Q: A target tyrosine, ringed by side chains from two binder helices and a loop, stands out at this site. The target is the alpha subunit of protein farnesyltransferase/geranylgeranyltransferase type 1, and the design is a 68-residue minibinder.

The target sequence is: MVDQNQEHKSDSPDLYDTADVFNYVLYRDRPEWKDVQPIAQDDGPARVVQIAYSTKFSDVYDYFRAVLKSGEKSLRALSLVTDAITLNPANYTVWIYRLEIVKHLKADLHNELDYISNVIREFTKNYQVWQYRKTIVEMLNDPSGELEFTADILDMDSKNYHAWQYRQWVLTTFRSYNNS

The starting binder is: MSFVERLKAMFDEMEDQVDENDGFFSDEDFEALKEEYGFGDLTREELMQLFDELEFAEENNLEFEALQ

How do they meet?

A: Every structure and binding outcome here is a computed prediction, not a laboratory measurement. That tyrosine is target Y161, surrounded by binder M14, V18, F25, R44 and M48. The binder's first helix also meets target K125 and K159, its third helix runs past target A90, N126, Y127 and Q128, and its tail reaches target I51.

Q: The first round mutates the binder from E to Y at position 65. What happens?

A: E65, in the tail loop, has no stable contact with the target. The variant ranks about level with the start, which remains the current lead. The tyrosine only grazes target V48 and V49, probably too lightly to matter.

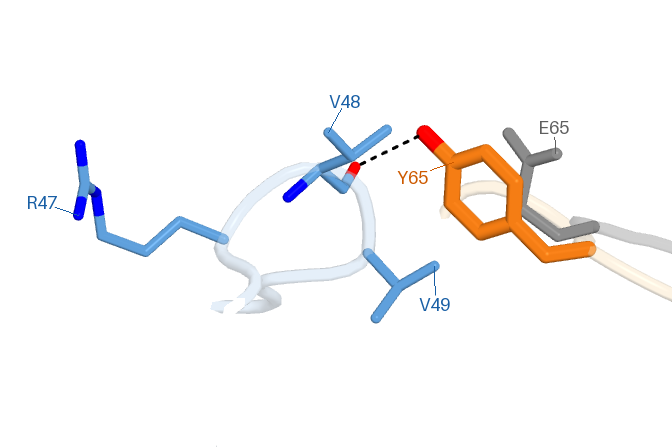
E to Y at position 65 is shown near target R47, V48 and V49, with the old side chain gray, the new one orange and target residues blue. Here and below, any dashes link polar atoms that lie close in one sampled model; some don't hold up in repeat predictions, and the text doesn't count them.

Q: What about E to R at position 15?

A: E15, in the first helix, forms a salt bridge with target K125, rests against K159 and lies near the like charge of D157. Predicted binding is essentially unchanged, so the current lead stays. Arginine finds no lasting partner, and binder E45 loses its hydrogen bond to target Y127. Relief from repulsion by D157 may offset the lost salt bridge.

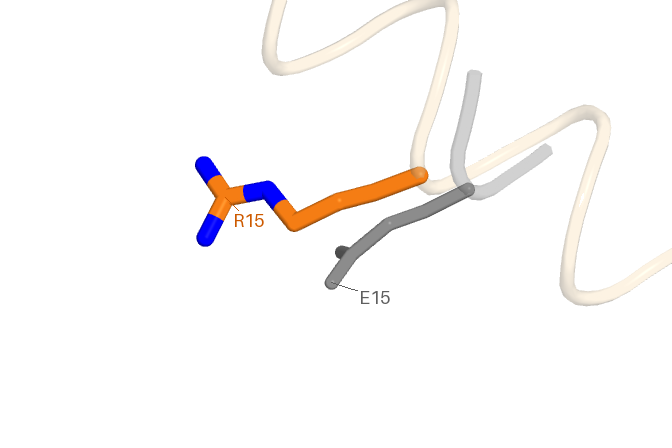
E to R at position 15 is shown with the old binder overlaid on the new pose and no target residue close enough to draw.

Q: How does M to L at position 48 fare together with E to L at position 53?

A: Both sit in the third helix, where M48 lies against target Y127 and Y161, and E53 just brushes target A90. The pair ranks higher and becomes the current lead. Each leucine keeps its predecessor's contacts. Binder F30 now meets target Y161 and binder Q49 leans on target Y127, while E45 and Q49 lose their hydrogen bonds to the target. Leucine may fit the tyrosines more snugly, but neither mutation is tested alone, so the credit cannot be divided.

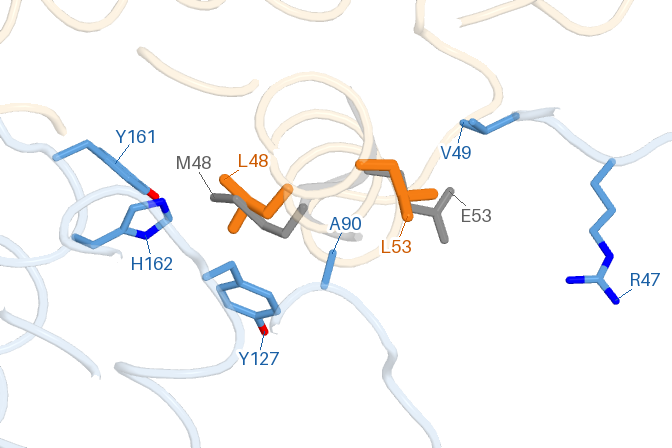
M to L at position 48 and E to L at position 53 appear with target residues including A90, Y127 and Y161.

Q: And E to D at position 15?

A: E15 still pairs with target K125 and touches K159, close to D157. The variant is predicted to bind much more weakly and is dropped. Aspartate holds no steady contact and the binder shifts. Binder D19 gains a salt bridge to target K159, but binder F11, V18 and F30 leave target K125, W164 and Y161, respectively. Since arginine is tolerated, losing the original salt bridge seems insufficient as an explanation. The shorter acid may keep an unfavorable charge near D157 with nothing to compensate.

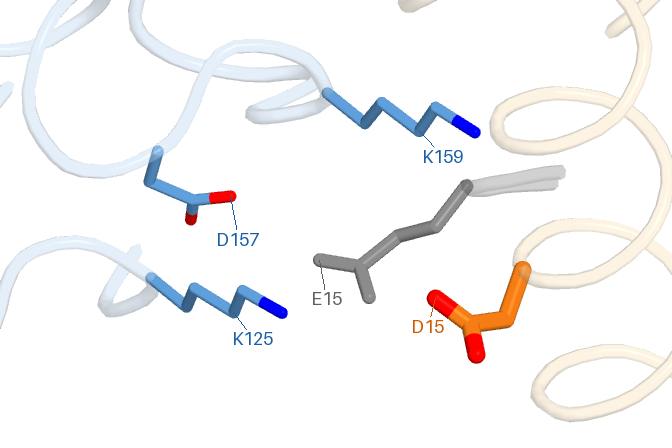
E to D at position 15 is drawn with target K125, D157 and K159.

Q: What does M to Y at position 14 do?

A: M14 reaches from the first helix to target Y161. The mutation ranks far lower, leaving the current lead in place. The binder has no reliable placement, so new contacts cannot be read. A rigid ring may not fit where flexible methionine does.

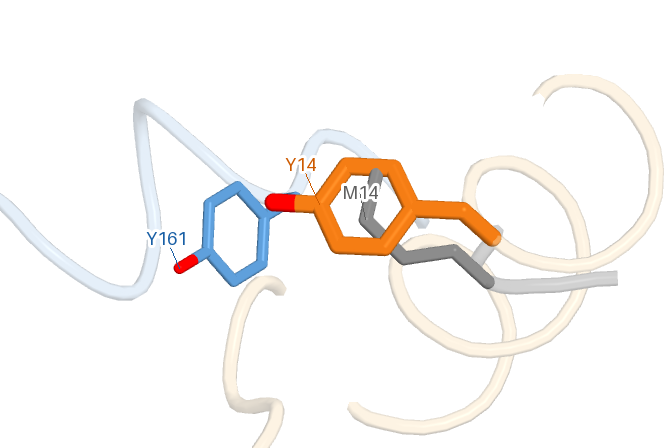
M to Y at position 14 appears beside target Y161, with the variant overlaid on the earlier pose.

Q: And F to Y at position 11?

A: F11, also in the first helix, rests against target K125. This design is predicted to bind more tightly and takes over as the current lead. Tyrosine keeps the same contact. Its hydroxyl may suit the polar surroundings of a lysine, but no new hydrogen bond appears to explain the gain.

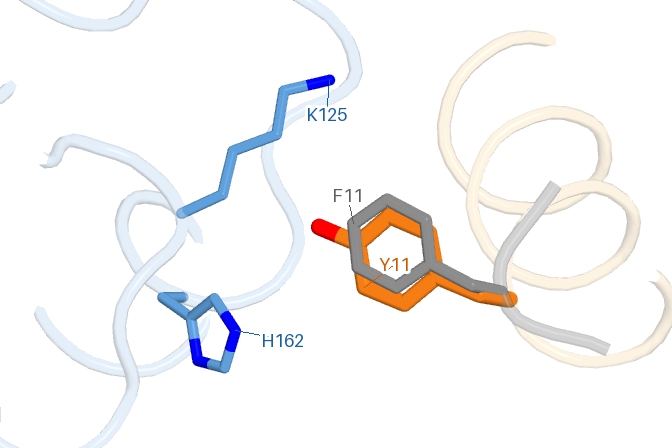
F to Y at position 11 is shown with target K125 and H162.

Q: What does E to D at position 15 do in this background?

A: E15 again bridges to target K125, beside K159 and D157. The variant ranks far below the current lead and is set aside. Once more aspartate loses those contacts, the pose moves and binder D19 pairs with target K159. Binder F24 and L53 settle against target W164 and A90, but Y11 leaves target K125, and V18 leaves target K159 and W164. The repeat suggests that this short acid unsettles the first helix's docking.

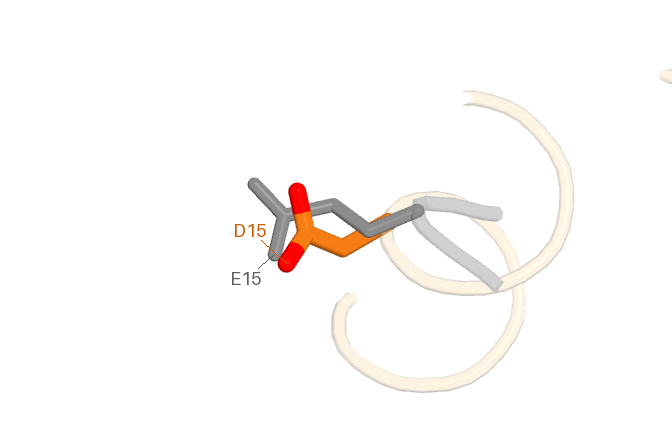
E to D at position 15 is shown with the old binder superimposed on the new pose and no target residue within drawing range.

Q: How about D to S at position 52?

A: D52, in the third helix, nestles against target A90, N126 and Y127, hydrogen bonding to the backbone of Y127 and Q128. Predicted binding is weaker, so aspartate stays. Serine keeps the N126 contact and the Y127 bond but loses the Q128 bond, and binder F56 loses a contact with target Y53. A small hydroxyl probably cannot span neighboring backbone amides as a carboxylate can.

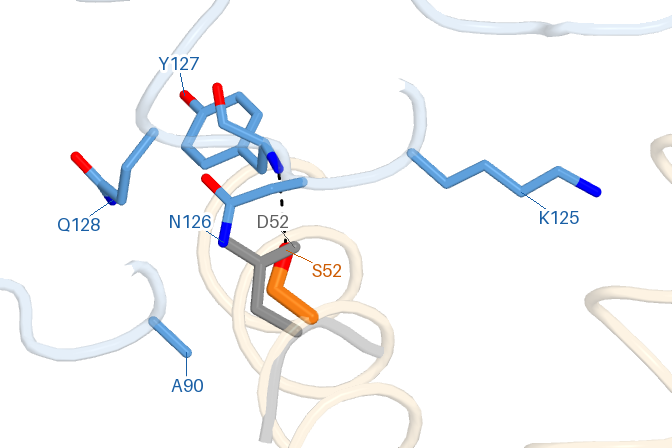
D to S at position 52 appears with target A90, K125, N126, Y127 and Q128.

Q: And D to H at position 52?

A: This replaces the same backbone-bonding aspartate. The design ranks much lower and is discarded. No trustworthy pose emerges, plausibly because the ring is too bulky and cannot reproduce those hydrogen bonds.

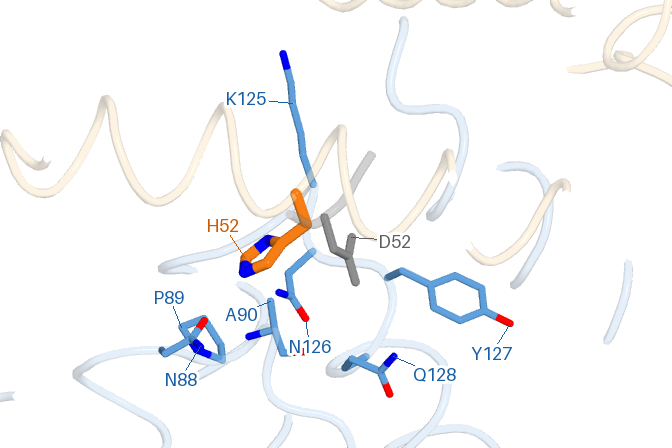
D to H at position 52 is drawn among target residues including A90, N126, Y127 and Q128.

Q: What comes of F to T at position 30?

A: F30 extends from the second helix to target Y161. Far weaker binding is predicted, and the current lead stands. The variant's position on the target is uncertain. Small, polar threonine may leave a gap beside Y161 or destabilize the binder's own fold.

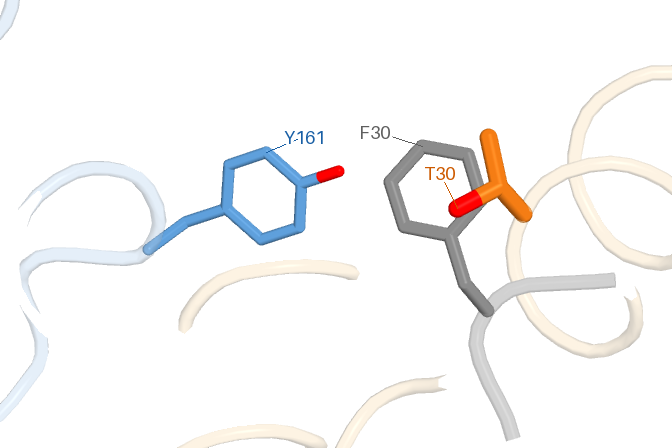
F to T at position 30 is shown beside target Y161.

Q: What about G to W at position 23?

A: G23 sits in a loop and skims target W164. The mutation ranks far lower and is not kept. Tryptophan does lie against W164, so the contacts do not explain the drop. The loop may need a backbone shape that glycine adopts most easily.

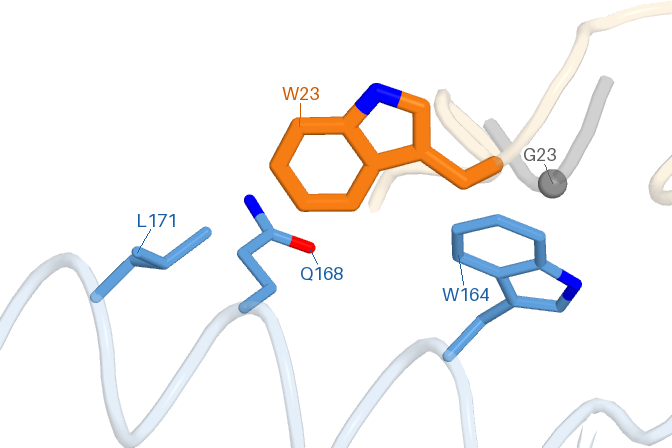
G to W at position 23 appears with target W164, Q168 and L171.

Q: How does the round with D to R at position 52 go?

A: D52 holds the backbone of target Y127 and Q128. With arginine, the design is predicted to bind far more weakly and is rejected. It cannot be placed with confidence. A long, positive hydrogen bond donor is probably a poor match for backbone NH groups, which need an acceptor.

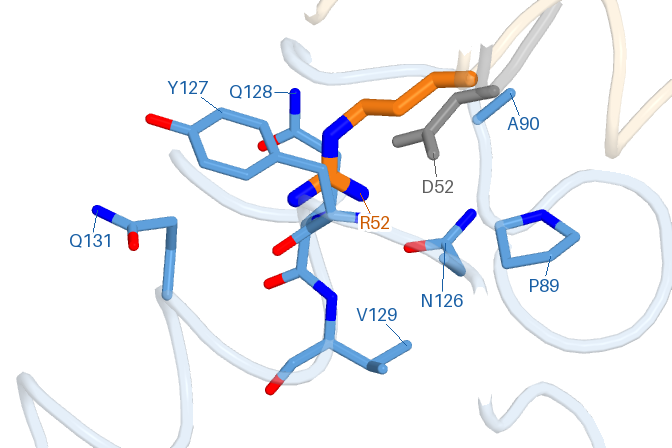
D to R at position 52 is overlaid on the earlier pose, near target residues including N126, Y127 and Q128.

Q: And D to E at position 19, combined with D to K at position 52?

A: D19, in the first helix, touches target K159, while D52 sits against target A90, N126 and Y127 with its backbone bonds. The combination ranks far lower, and neither mutation carries forward. Its pose is unresolved. The other results at position 52 make lysine the likelier cause, though the effect of E19 is not isolated.

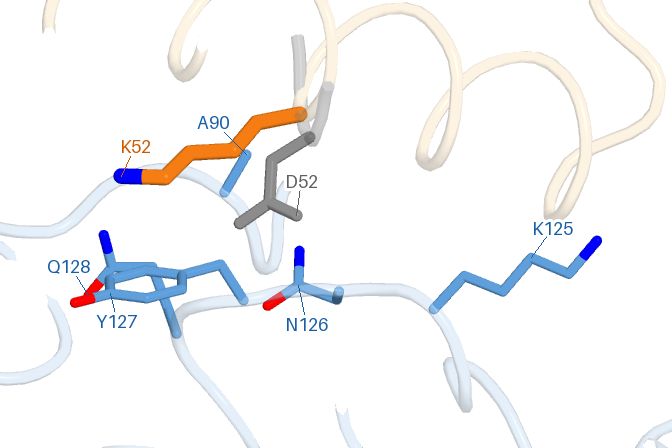
D to K at position 52 is shown with target A90, K125, N126, Y127 and Q128.

Q: What happens with G to L at position 23?

A: The loop glycine makes only glancing contact with target W164. Predicted binding is much weaker, so glycine stays. Leucine rests on W164, while binder V18 loses target Y161. As with tryptophan, adding a side chain may distort the loop.

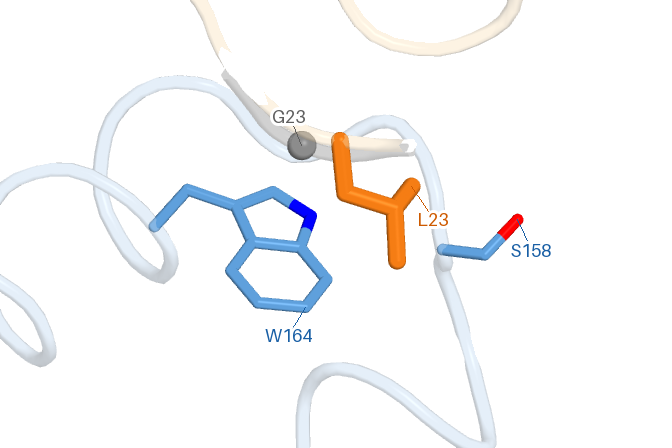
G to L at position 23 is drawn with target S158 and W164.

Q: And L to I at position 62?

A: L62, in the tail loop, lies against target I51. The variant ranks higher and becomes the current lead. Isoleucine keeps that contact, while binder F56 loses target Y53. Branching nearer the backbone may steady the loop or fit I51 better, but the contacts show no clear cause.

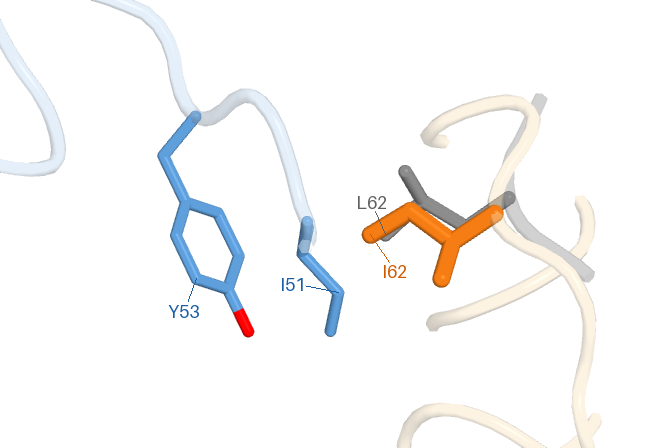
L to I at position 62 appears with target I51 and Y53.

Q: What about G to W at position 23 together with A to M at position 66?

A: G23 brushes target W164, and A66, in the tail, sits against target V49 and I51. The pair ranks far below the current lead and is dropped. Tryptophan has no persistent contact here, and methionine only grazes target R47. Losing glycine could suffice, given the earlier rounds, though the lost tail contacts may contribute.

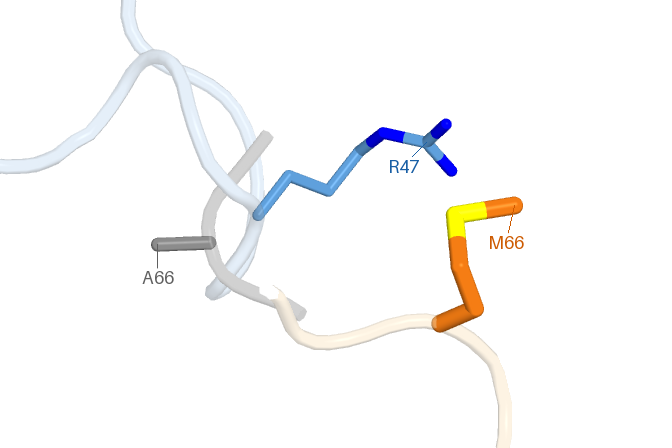
A to M at position 66 is shown near target R47, with the old binder overlaid on the new pose.

Q: And A to R at position 66?

A: A66 touches target V49 and I51. Predicted binding hardly moves, so alanine is retained. Arginine keeps I51 but not V49, and binder F56 regains target Y53. Its hydrocarbon stem may stand in for alanine while the charge faces solvent.

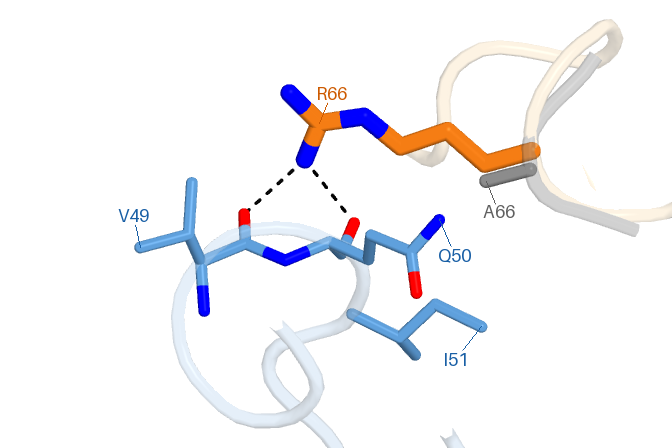
A to R at position 66 is drawn with target V49, Q50 and I51.

Q: Which design is best overall?

A: The current lead, which ranks far higher than the start and has a confidently predicted interface. It carries F to Y at position 11, M to L at position 48, E to L at position 53 and L to I at position 62.

Its sequence is: MSFVERLKAMYDEMEDQVDENDGFFSDEDFEALKEEYGFGDLTREELLQLFDLLEFAEENNIEFEALQ

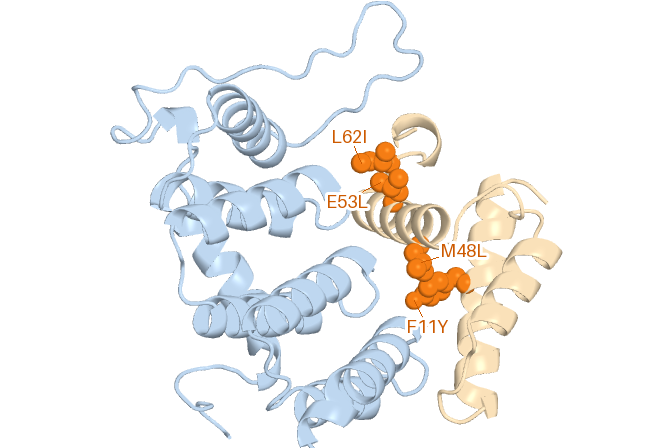
The whole final complex shows the target in pale blue and the binder in pale orange, with side chains that differ from the start as orange spheres.

Q: What does this target want from a binder?

A: The predictions favor a close-fitting hydrophobic collar around target Y161, made of binder M14, V18, F25, F30 and L48, with a hydrogen bond from R44. They favor aspartate at binder position 52, bonding to the backbone of target Y127 and Q128, over every replacement tried. Tyrosine at 11 suits target K125, isoleucine at 62 suits target I51, and the leucines at 48 and 53 are supported as a pair. Position 15 accepts glutamate or arginine, and the tail tolerates tyrosine at 65 or arginine at 66 without gain.

They disfavor aspartate at 15, tyrosine at 14, threonine at 30 and bulky replacements for the glycine at 23, even ones that add contact with target W164. Overall, they reward small refinements of side chain shape that leave the collar, the loop glycine and the aspartate's backbone bonds intact.